User: The target is an HSF-type DNA-binding domain-containing protein from Brassicaceae.

Target sequence: MALNFPKGIAAFHVKVYKVVEDPSTDAIISWGKDNNSFVIWNLEELISSKILWRFHCMKFPEFHSELRYYGFQRIKNGSGELEFGNEDFVRGQPERLKNMVMRAMSKNRAKFNAREAVKDLQSLKI

Starting binder: DDDEDEEEEEEELEFIMQEVLERYLEDFRRRKEAGEEVDLEELVKEFEKVIKKIAKYAGDDNARLVRRFVEDFYELISVEAAEQ

Predicted complex (target, then binder):
């Protein structure tokens, strides 16, 4: 079952799912062959066509930063295109998308815990 | 030229916003378990007001983070409401 949001509210990774699924954008961005990734076929067109505005991103670095936050990882492919995937970003399984938020939050907490531990060690070196 | 300082400040703001989200999520779960009807849109608006105040105190260049956490909060409570 697709996620039900009130009008106009959708998380970034859900917006990515919708754009990747949209056949009108297939020449620019679409599903990868294993159905758990997406491929940017034409980066210049992605930028110039204002598709990034659907993600509330004005520039590719902003888009990439949000991808990293939600746990998307770059996948090397033989053609050299930009491909990004996540184990919970699966074509036909939109119900898995909720796991991406929970995992992102867990990773963020672990990052802060590790950073606090380093600060504690530094304070002991006096 | 000190990108490290900006990343550390953004990470601190991200964690603060996440802590607020976690407290609102815990409040939502407590109210749902108690059998209360929860107006999801109203709860999100309350959360948004707090997050915007935090962002404004830290600087107005944080619209991306405000959007991220508001949208994440709504997604989480919407999923949990549907699981009843």
């Amino acid at each position: 079952m697709a996620l039900n949001f009130p009008k106009g509210i959708a998380a970034f990774h859900v917006k990515v799912y919708k754009v990747v699924e949209d056949p009108s954008t297939d020449a620019i961005i679409s599903w990868g062959k294993d159905n758990n990734s997406f491929v940017i076929w034409n980066l210049e067109e992605l930028i110039s066509s204002k598709i990034l505005w659907r993600f509330h991103c004005m520039k590719f670095p902003e888009f990439h930063s949000e991808l990293r936050y939600y746990g998307f990882q770059r996948i090397k492919n033989g053609s050299g295109e930009l491909e990004f995937g996540n184990e919970d970003f699966v074509r036909g399984q939109p119900e898995r998308l909720k796991n991406m938020v929970m995992r992102a939050m867990s990773k963020n907490r672990a990052k802060f815990n590790a950073r606090e531990a380093v600060k504690d060690l530094q304070s002991l070196k006096i | 030229d000190d990108d490290e300082d900006e990343e550390e400040e953004e990470e601190e703001l991200e964690f603060i916003m996440q802590e607020v989200l976690e407290r609102y999520l815990e409040d939502f779960r407590r109210r749902k378990e108690a059998g209360e009807e929860v107006d999801l849109e109203e709860l999100v608006k309350e959360f948004e007001k707090v997050i915007k105040k935090i962002a404004k105190y830290a600087g107005d260049d944080n619209a991306r983070l405000v959007r991220r956490f508001v949208e994440d909060f709504y997604e989480l409570i919407s999923v949990e409401a549907a699981e009843q």

Advisor: All structures and effects here are computed predictions, and none has been confirmed by experiment.

User: What does Q18T do to the binder?

Advisor: It is predicted to bind more tightly, so it becomes the template for further mutations. Gln18, in the binder's first helix, lies against the target's Met105 and Asn108, hydrogen-bonding to the backbone of the former and to the latter. Threonine keeps the Met105 contact and the Asn108 bond, while nearby salt bridges rearrange. The shorter side chain may let the helix settle better, though the contacts give no clear cause.

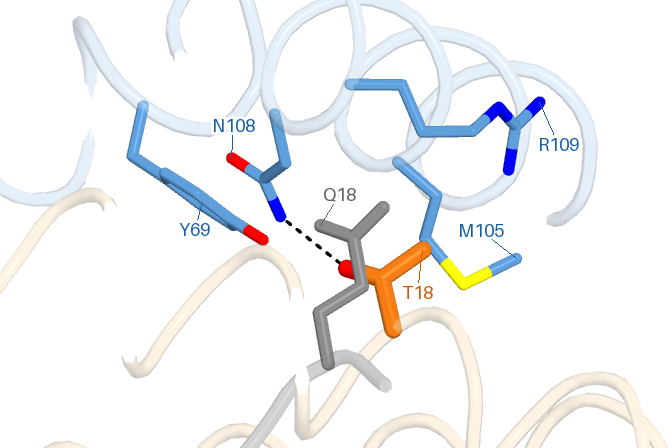
Q18T near target Met105 and Asn108, with the old side chain gray, the new one orange and target residues blue. Dashes in these pictures mark polar contacts in a single prediction; the discussion ignores those that don't recur across predictions.

User: What about E41R+Y74G+E75K?

Advisor: This variant is predicted to bind far more weakly, and it cannot be placed reliably on the target. In the template, Glu41 of the second helix only grazes target Pro6. On the third helix, Tyr74 rests against target Pro6 and Ile9, and Glu75 against Ala11 and Val14. Glycine removes a ring and can destabilize a helix, and the other mutations reverse charges, but their effects cannot be separated.

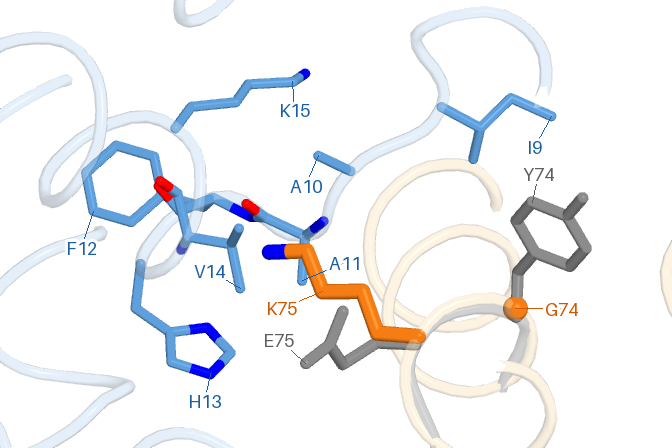
Y74G and E75K laid onto the template's pose, near target Ile9, Ala11 and Val14.

User: And Y74E alone?

Advisor: Predicted binding is weaker. Where the tyrosine ring covers target Pro6 and Ile9, glutamate only brushes them and Gly8. This nonpolar stretch of loop probably suits a broad ring better than a charge.

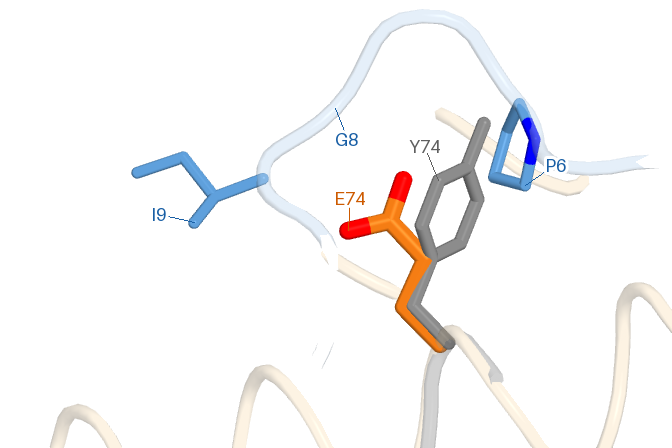
Y74E beside target Pro6, Gly8 and Ile9.

User: What happens next door, with E75Y?

Advisor: The variant is predicted to bind more tightly and becomes the template. Tyrosine keeps glutamate's contacts with target Ala11 and Val14, extends to Phe5, His13, Leu97, Lys98 and Val101, and hydrogen-bonds to the Lys98 backbone. It appears to fill a largely hydrophobic pocket while still finding a partner for its hydroxyl. Binder Glu80 also gains a salt bridge to Lys98, although binder Arg29 now sits near that like charge.

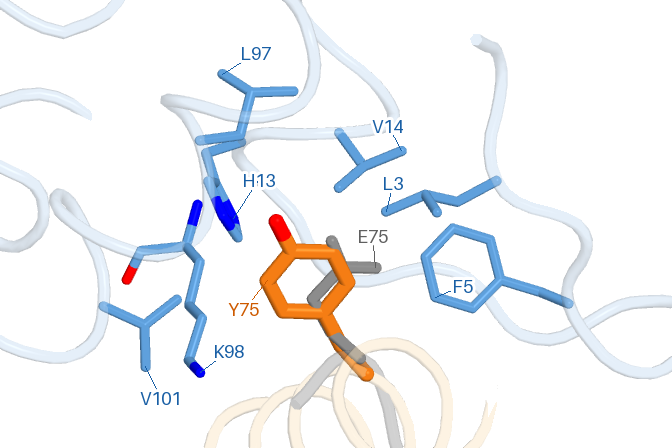
E75Y among target Phe5, His13, Val14, Leu97, Lys98 and Val101.

User: How does E11I+E41D+E71V compare?

Advisor: Predicted binding is about the same, so the template stays. Binder position 11 trades a salt bridge with target Arg115 for contact with Lys111 and Phe112, and Asp41 has no lasting contact. Val71 still lies against target Ala10 and Ala11 but cannot pair with Lys15. New nonpolar contact may offset the lost charge pairs, or those pairs may contribute little.

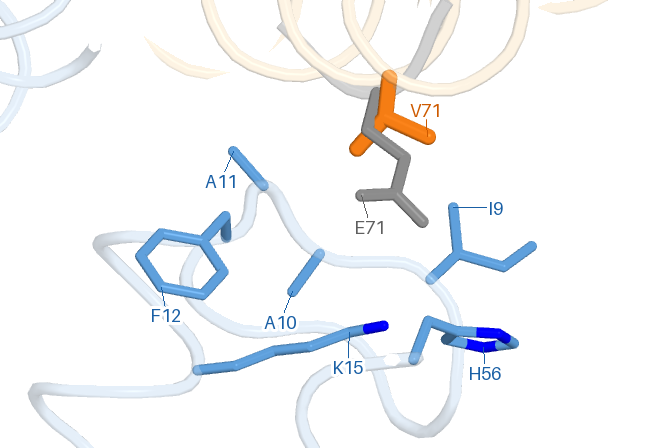
E71V near target Ala10, Ala11 and Lys15.

User: What is the effect of F69L?

Advisor: It is predicted to bind more weakly. Binder Phe69, in the third helix, only skims target Tyr69 and Asn108, and leucine keeps no stable contact with either. Binder Thr18 also loses its hydrogen bond to Asn108, though Glu14 gains one. The ring may help position the binder's helices, which would make it matter more than its light contact suggests.

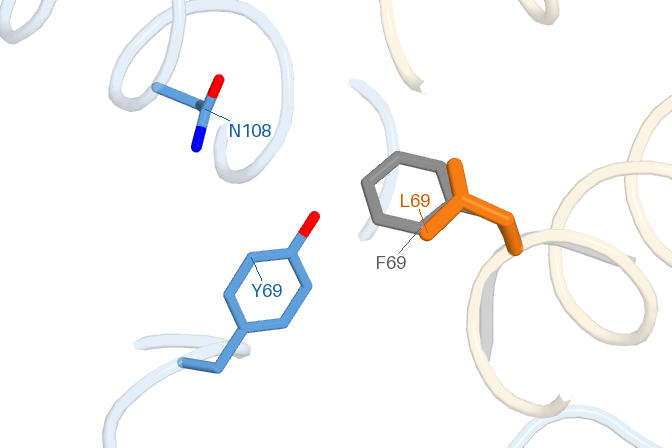
F69L opposite target Tyr69 and Asn108.

User: And E8Q+E12A+R68P?

Advisor: The prediction is much weaker binding. Gln8 stays against target Arg115 but loses the salt bridges to it and Lys119, while Ala12 sits closer against target Phe112. Pro68 gives up arginine's salt bridge to target Glu66 and its contact with Tyr69. Proline also disrupts helical hydrogen bonding, making it the likeliest cause, though it is not tested alone.

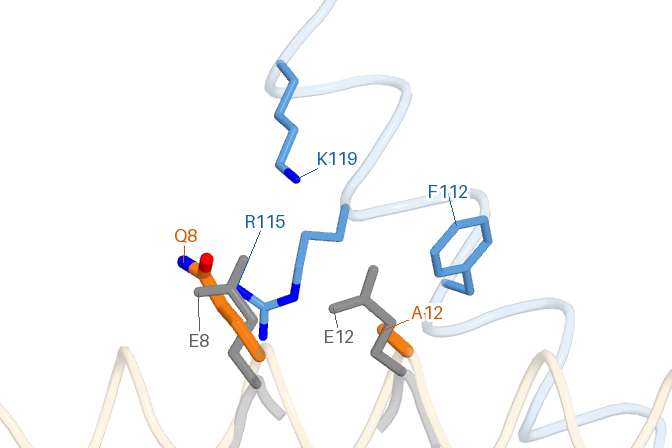
E8Q and E12A near target Phe112, Arg115 and Lys119.

User: What does E8S+E12D+L76M give?

Advisor: Essentially no change in predicted binding, and the template is kept. Ser8 touches target Arg115 without glutamate's salt bridges, and Asp12 meets target Phe112. In the third helix, Met76 covers target Lys98, Val101 and Met102 just as leucine does, so a flexible hydrophobic replacement seems tolerated in this combination.

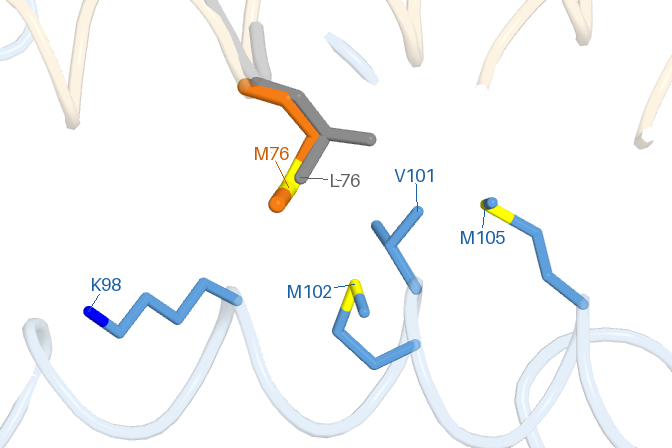
L76M against target Lys98, Val101 and Met102.

User: How about E12R+E14D+S78T?

Advisor: Together they are predicted to bind more tightly, and this becomes the template. Arg12 lies against target Phe112, which glutamate hardly reaches, despite coming near the like-charged Lys119. Binder position 14 exchanges a salt bridge with target Lys111 for contact with Asn108, and position 78 shifts from target Phe5 to Pro6. Arginine's long chain and flat tip suit an aromatic neighbour, but no single mutation can be credited.

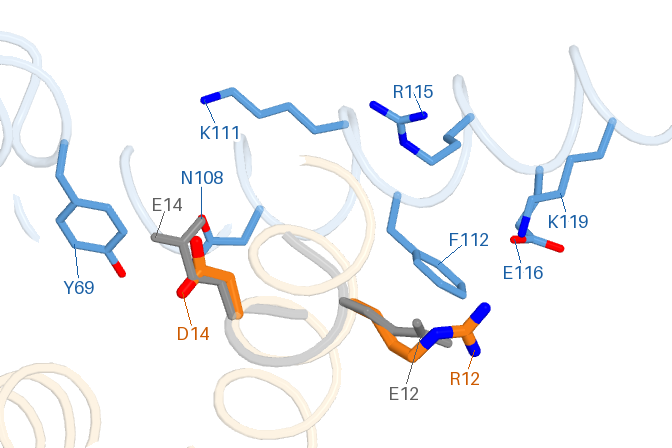
E12R and E14D near target Asn108, Lys111, Phe112 and Lys119.

User: What does E8Q do by itself?

Advisor: It leaves predicted binding about level and is not kept. Glutamine still touches target Arg115, dropping both a salt bridge to Lys119 and an unfavorable approach to Glu116. These may cancel. The result also points away from E8Q as the cause of the large loss in the proline variant, although the template differs.

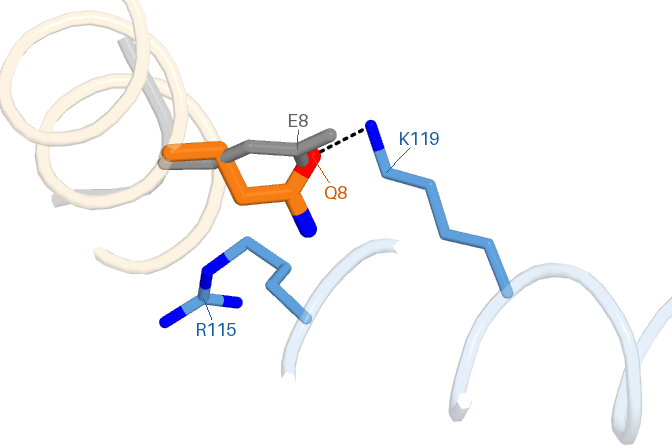
E8Q beside target Arg115 and Lys119.

User: And F69M?

Advisor: Binding is predicted to weaken. Like leucine, methionine loses the ring's light touch on target Tyr69 and Asn108, and binder Thr18 again loses its hydrogen bond. Binder Asp14 leaves Asn108 too. Hydrophobicity alone seems insufficient here, and phenylalanine's shape may support the neighbouring contacts.

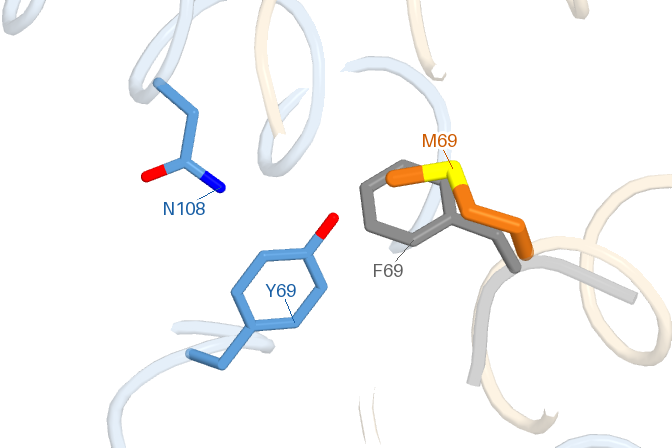
F69M near target Tyr69 and Asn108.

User: What if Y75E restores the original residue?

Advisor: That variant is predicted to bind more weakly. Glutamate touches target Ala11 and hydrogen-bonds to His13, but leaves Phe5, Val14, Leu97, Lys98 and Val101. Binder Leu76 and Glu80 also stop resting against Lys98. The reversal supports the idea that this pocket favors a large aromatic side chain.

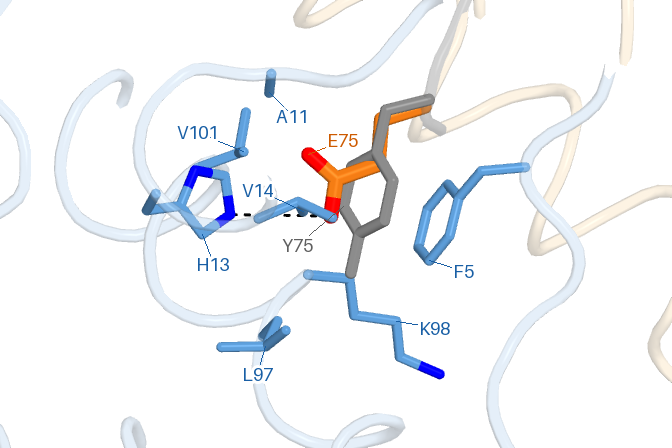
Y75E among target Phe5, Ala11, His13, Val14, Leu97, Lys98 and Val101.

User: How does L76I fare?

Advisor: Weaker binding is predicted. Isoleucine keeps target Val101 and Met102 but loses Lys98, which both leucine and methionine reach. Branching next to the backbone probably puts its bulk in the wrong place for this surface.

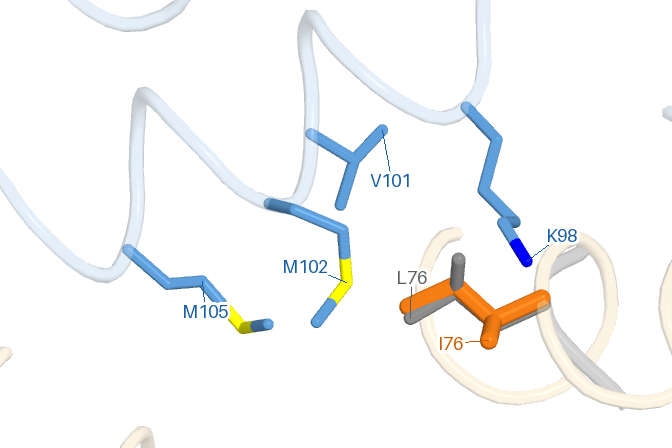
L76I facing target Lys98, Val101 and Met102.

User: What about E22Q+F69Y+D72S?

Advisor: This combination is predicted to bind far more weakly. Gln22 loses the salt bridge to target Arg109 and lies against Met105 instead. Ser72 keeps aspartate's hydrogen bond to target Tyr70 but loses its snug contact with that ring and Val101. The binder's new Tyr69 meets the target's Tyr69 and hydrogen-bonds to Asn108. Removing both acidic residues may outweigh that gain, but any of the mutations could contribute.

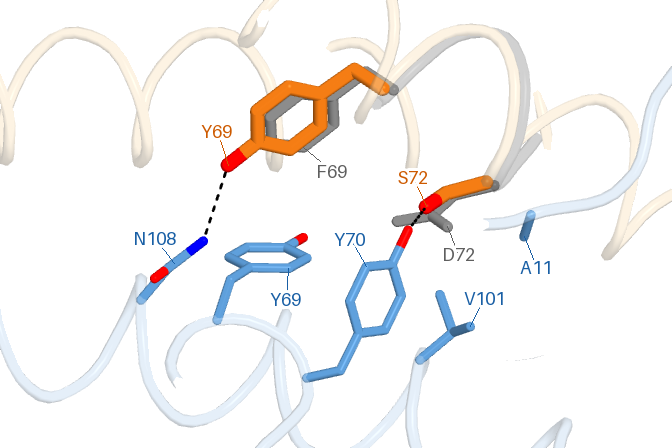
D72S and F69Y near target Tyr69, Tyr70, Val101 and Asn108.

User: And F15Y+R67K+E80W?

Advisor: Predicted binding is weaker. Tyr15, in the first helix, keeps target Arg109 and Phe112 and adds Ala114 and Ala117. Lys67 hydrogen-bonds to target His56, which arginine simply rests against. Trp80 loses glutamate's salt bridge to target Lys98 and finds no stable partner. That could contribute, but the same bridge disappears in E8S+E12D+L76M without a net penalty, so the cause is uncertain.

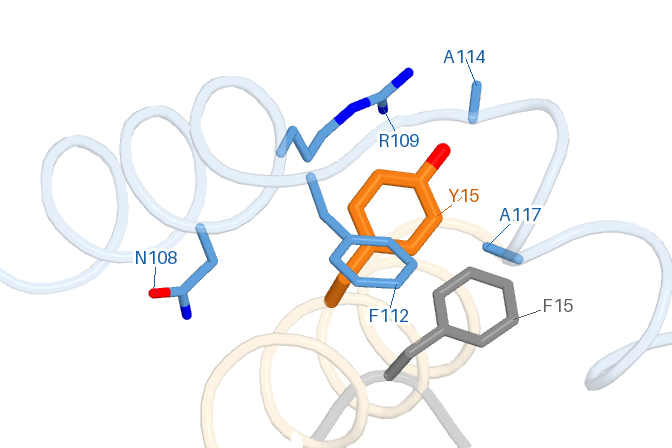
F15Y near target Arg109, Phe112, Ala114 and Ala117.

User: Does E19D change anything?

Advisor: Predicted binding is about unchanged, and the template stays. Aspartate forms the same first-helix salt bridge to target Arg109 as glutamate, so either length of acidic side chain seems able to reach.

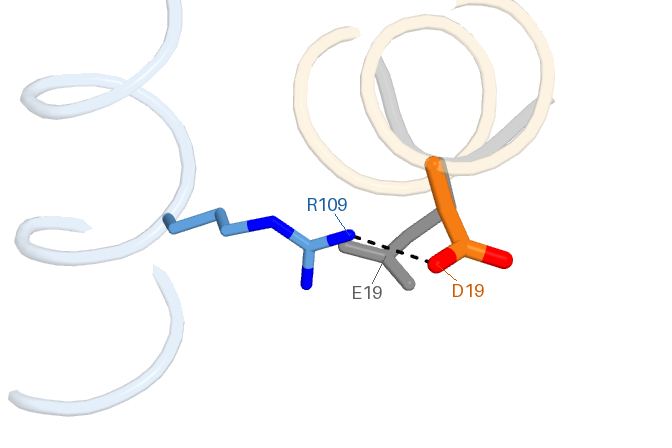
E19D beside target Arg109.

User: What does E71N do?

Advisor: It is predicted to bind about as tightly as the template and is not carried forward. Asparagine loses the salt bridge to target Lys15 but hydrogen-bonds to the backbone of Ala10 and touches both Ala10 and Ala11. As with the valine variant, the charge pair looks dispensable.

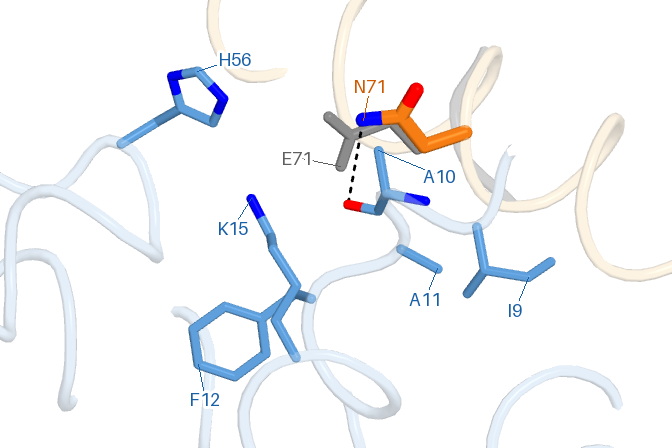
E71N near target Ala10, Ala11 and Lys15.

User: And D72N?

Advisor: This one is predicted to bind more weakly. Asparagine keeps the hydrogen bond to target Tyr70 and the contacts with Tyr70 and Val101, so the local contacts do not explain the loss. A charged carboxylate may accept that bond more strongly. Farther away, binder Asp14 and Thr18 lose their interactions with target Asn108.

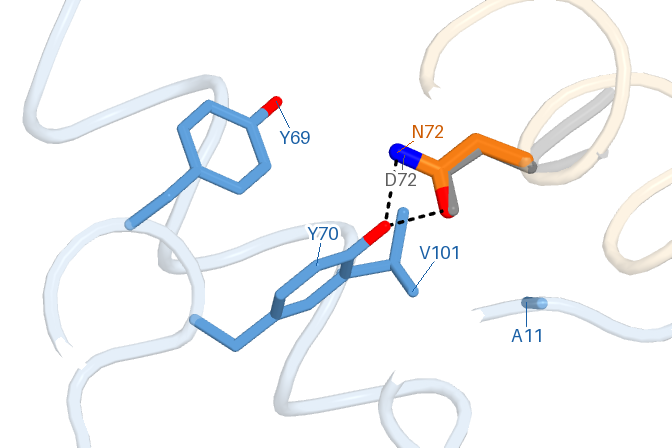
D72N against target Tyr70 and Val101.

User: What happens with E71I?

Advisor: The prediction is weaker binding. Isoleucine touches target Ile9, Ala10 and Ala11 but forfeits the Lys15 salt bridge. The valine and asparagine variants lose that bridge without a net cost, so isoleucine's greater nonpolar bulk may fit this loop poorly, though the contacts do not settle it.

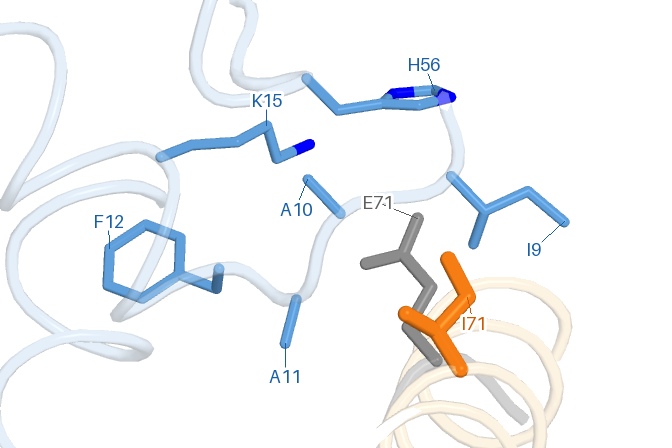
E71I near target Ile9, Ala10, Ala11 and Lys15.

User: Which design is best overall?

Advisor: The template carrying E12R+E14D+Q18T+E75Y+S78T. It is predicted to bind far more tightly than the starting binder, with a confidently modelled interface formed mainly by its first and third helices.

Final binder: DDDEDEEEEEERLDFIMTEVLERYLEDFRRRKEAGEEVDLEELVKEFEKVIKKIAKYAGDDNARLVRRFVEDFYYLITVEAAEQ

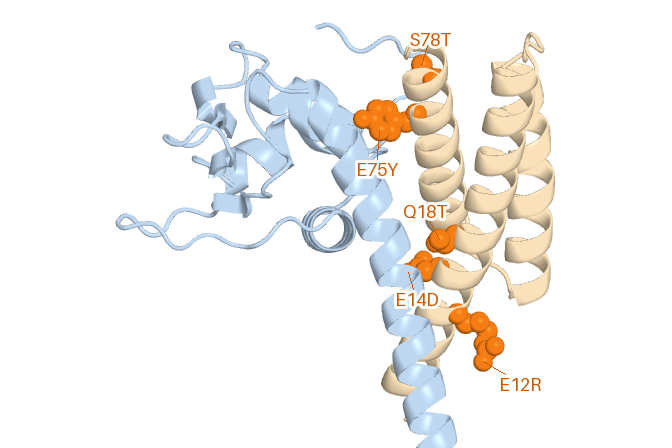
The final complex, with the target pale blue, the binder pale orange and side chains that differ from the start as orange spheres.

User: So what does this target want from a binder?

Advisor: On the binder's third helix, the predictions most clearly favor tyrosine at 75, filling the pocket around target Phe5, Val14, Leu97 and Val101. They also favor Tyr74 over the target's Pro6 and Ile9, leucine or perhaps methionine at 76, Asp72 bonded to target Tyr70, and Phe69 as a likely support. Position 71 accepts glutamate or asparagine.

On the first helix, they favor threonine at 18, by target Met105 and Asn108, and the combination of Arg12 and Asp14 with the third helix's Thr78. The best design also keeps Phe15 against target Phe112, acidic residues at 19 and 22 facing Arg109, and third-helix Arg68 paired with Glu66, though the need for each is not isolated.

The predictions disfavor glutamate at 74 or 75, isoleucine at 71 or 76, leucine or methionine at 69, asparagine at 72, and probably proline or glycine within the third helix. Some salt bridges appear expendable, while side-chain shape at the nonpolar patches seems to matter more.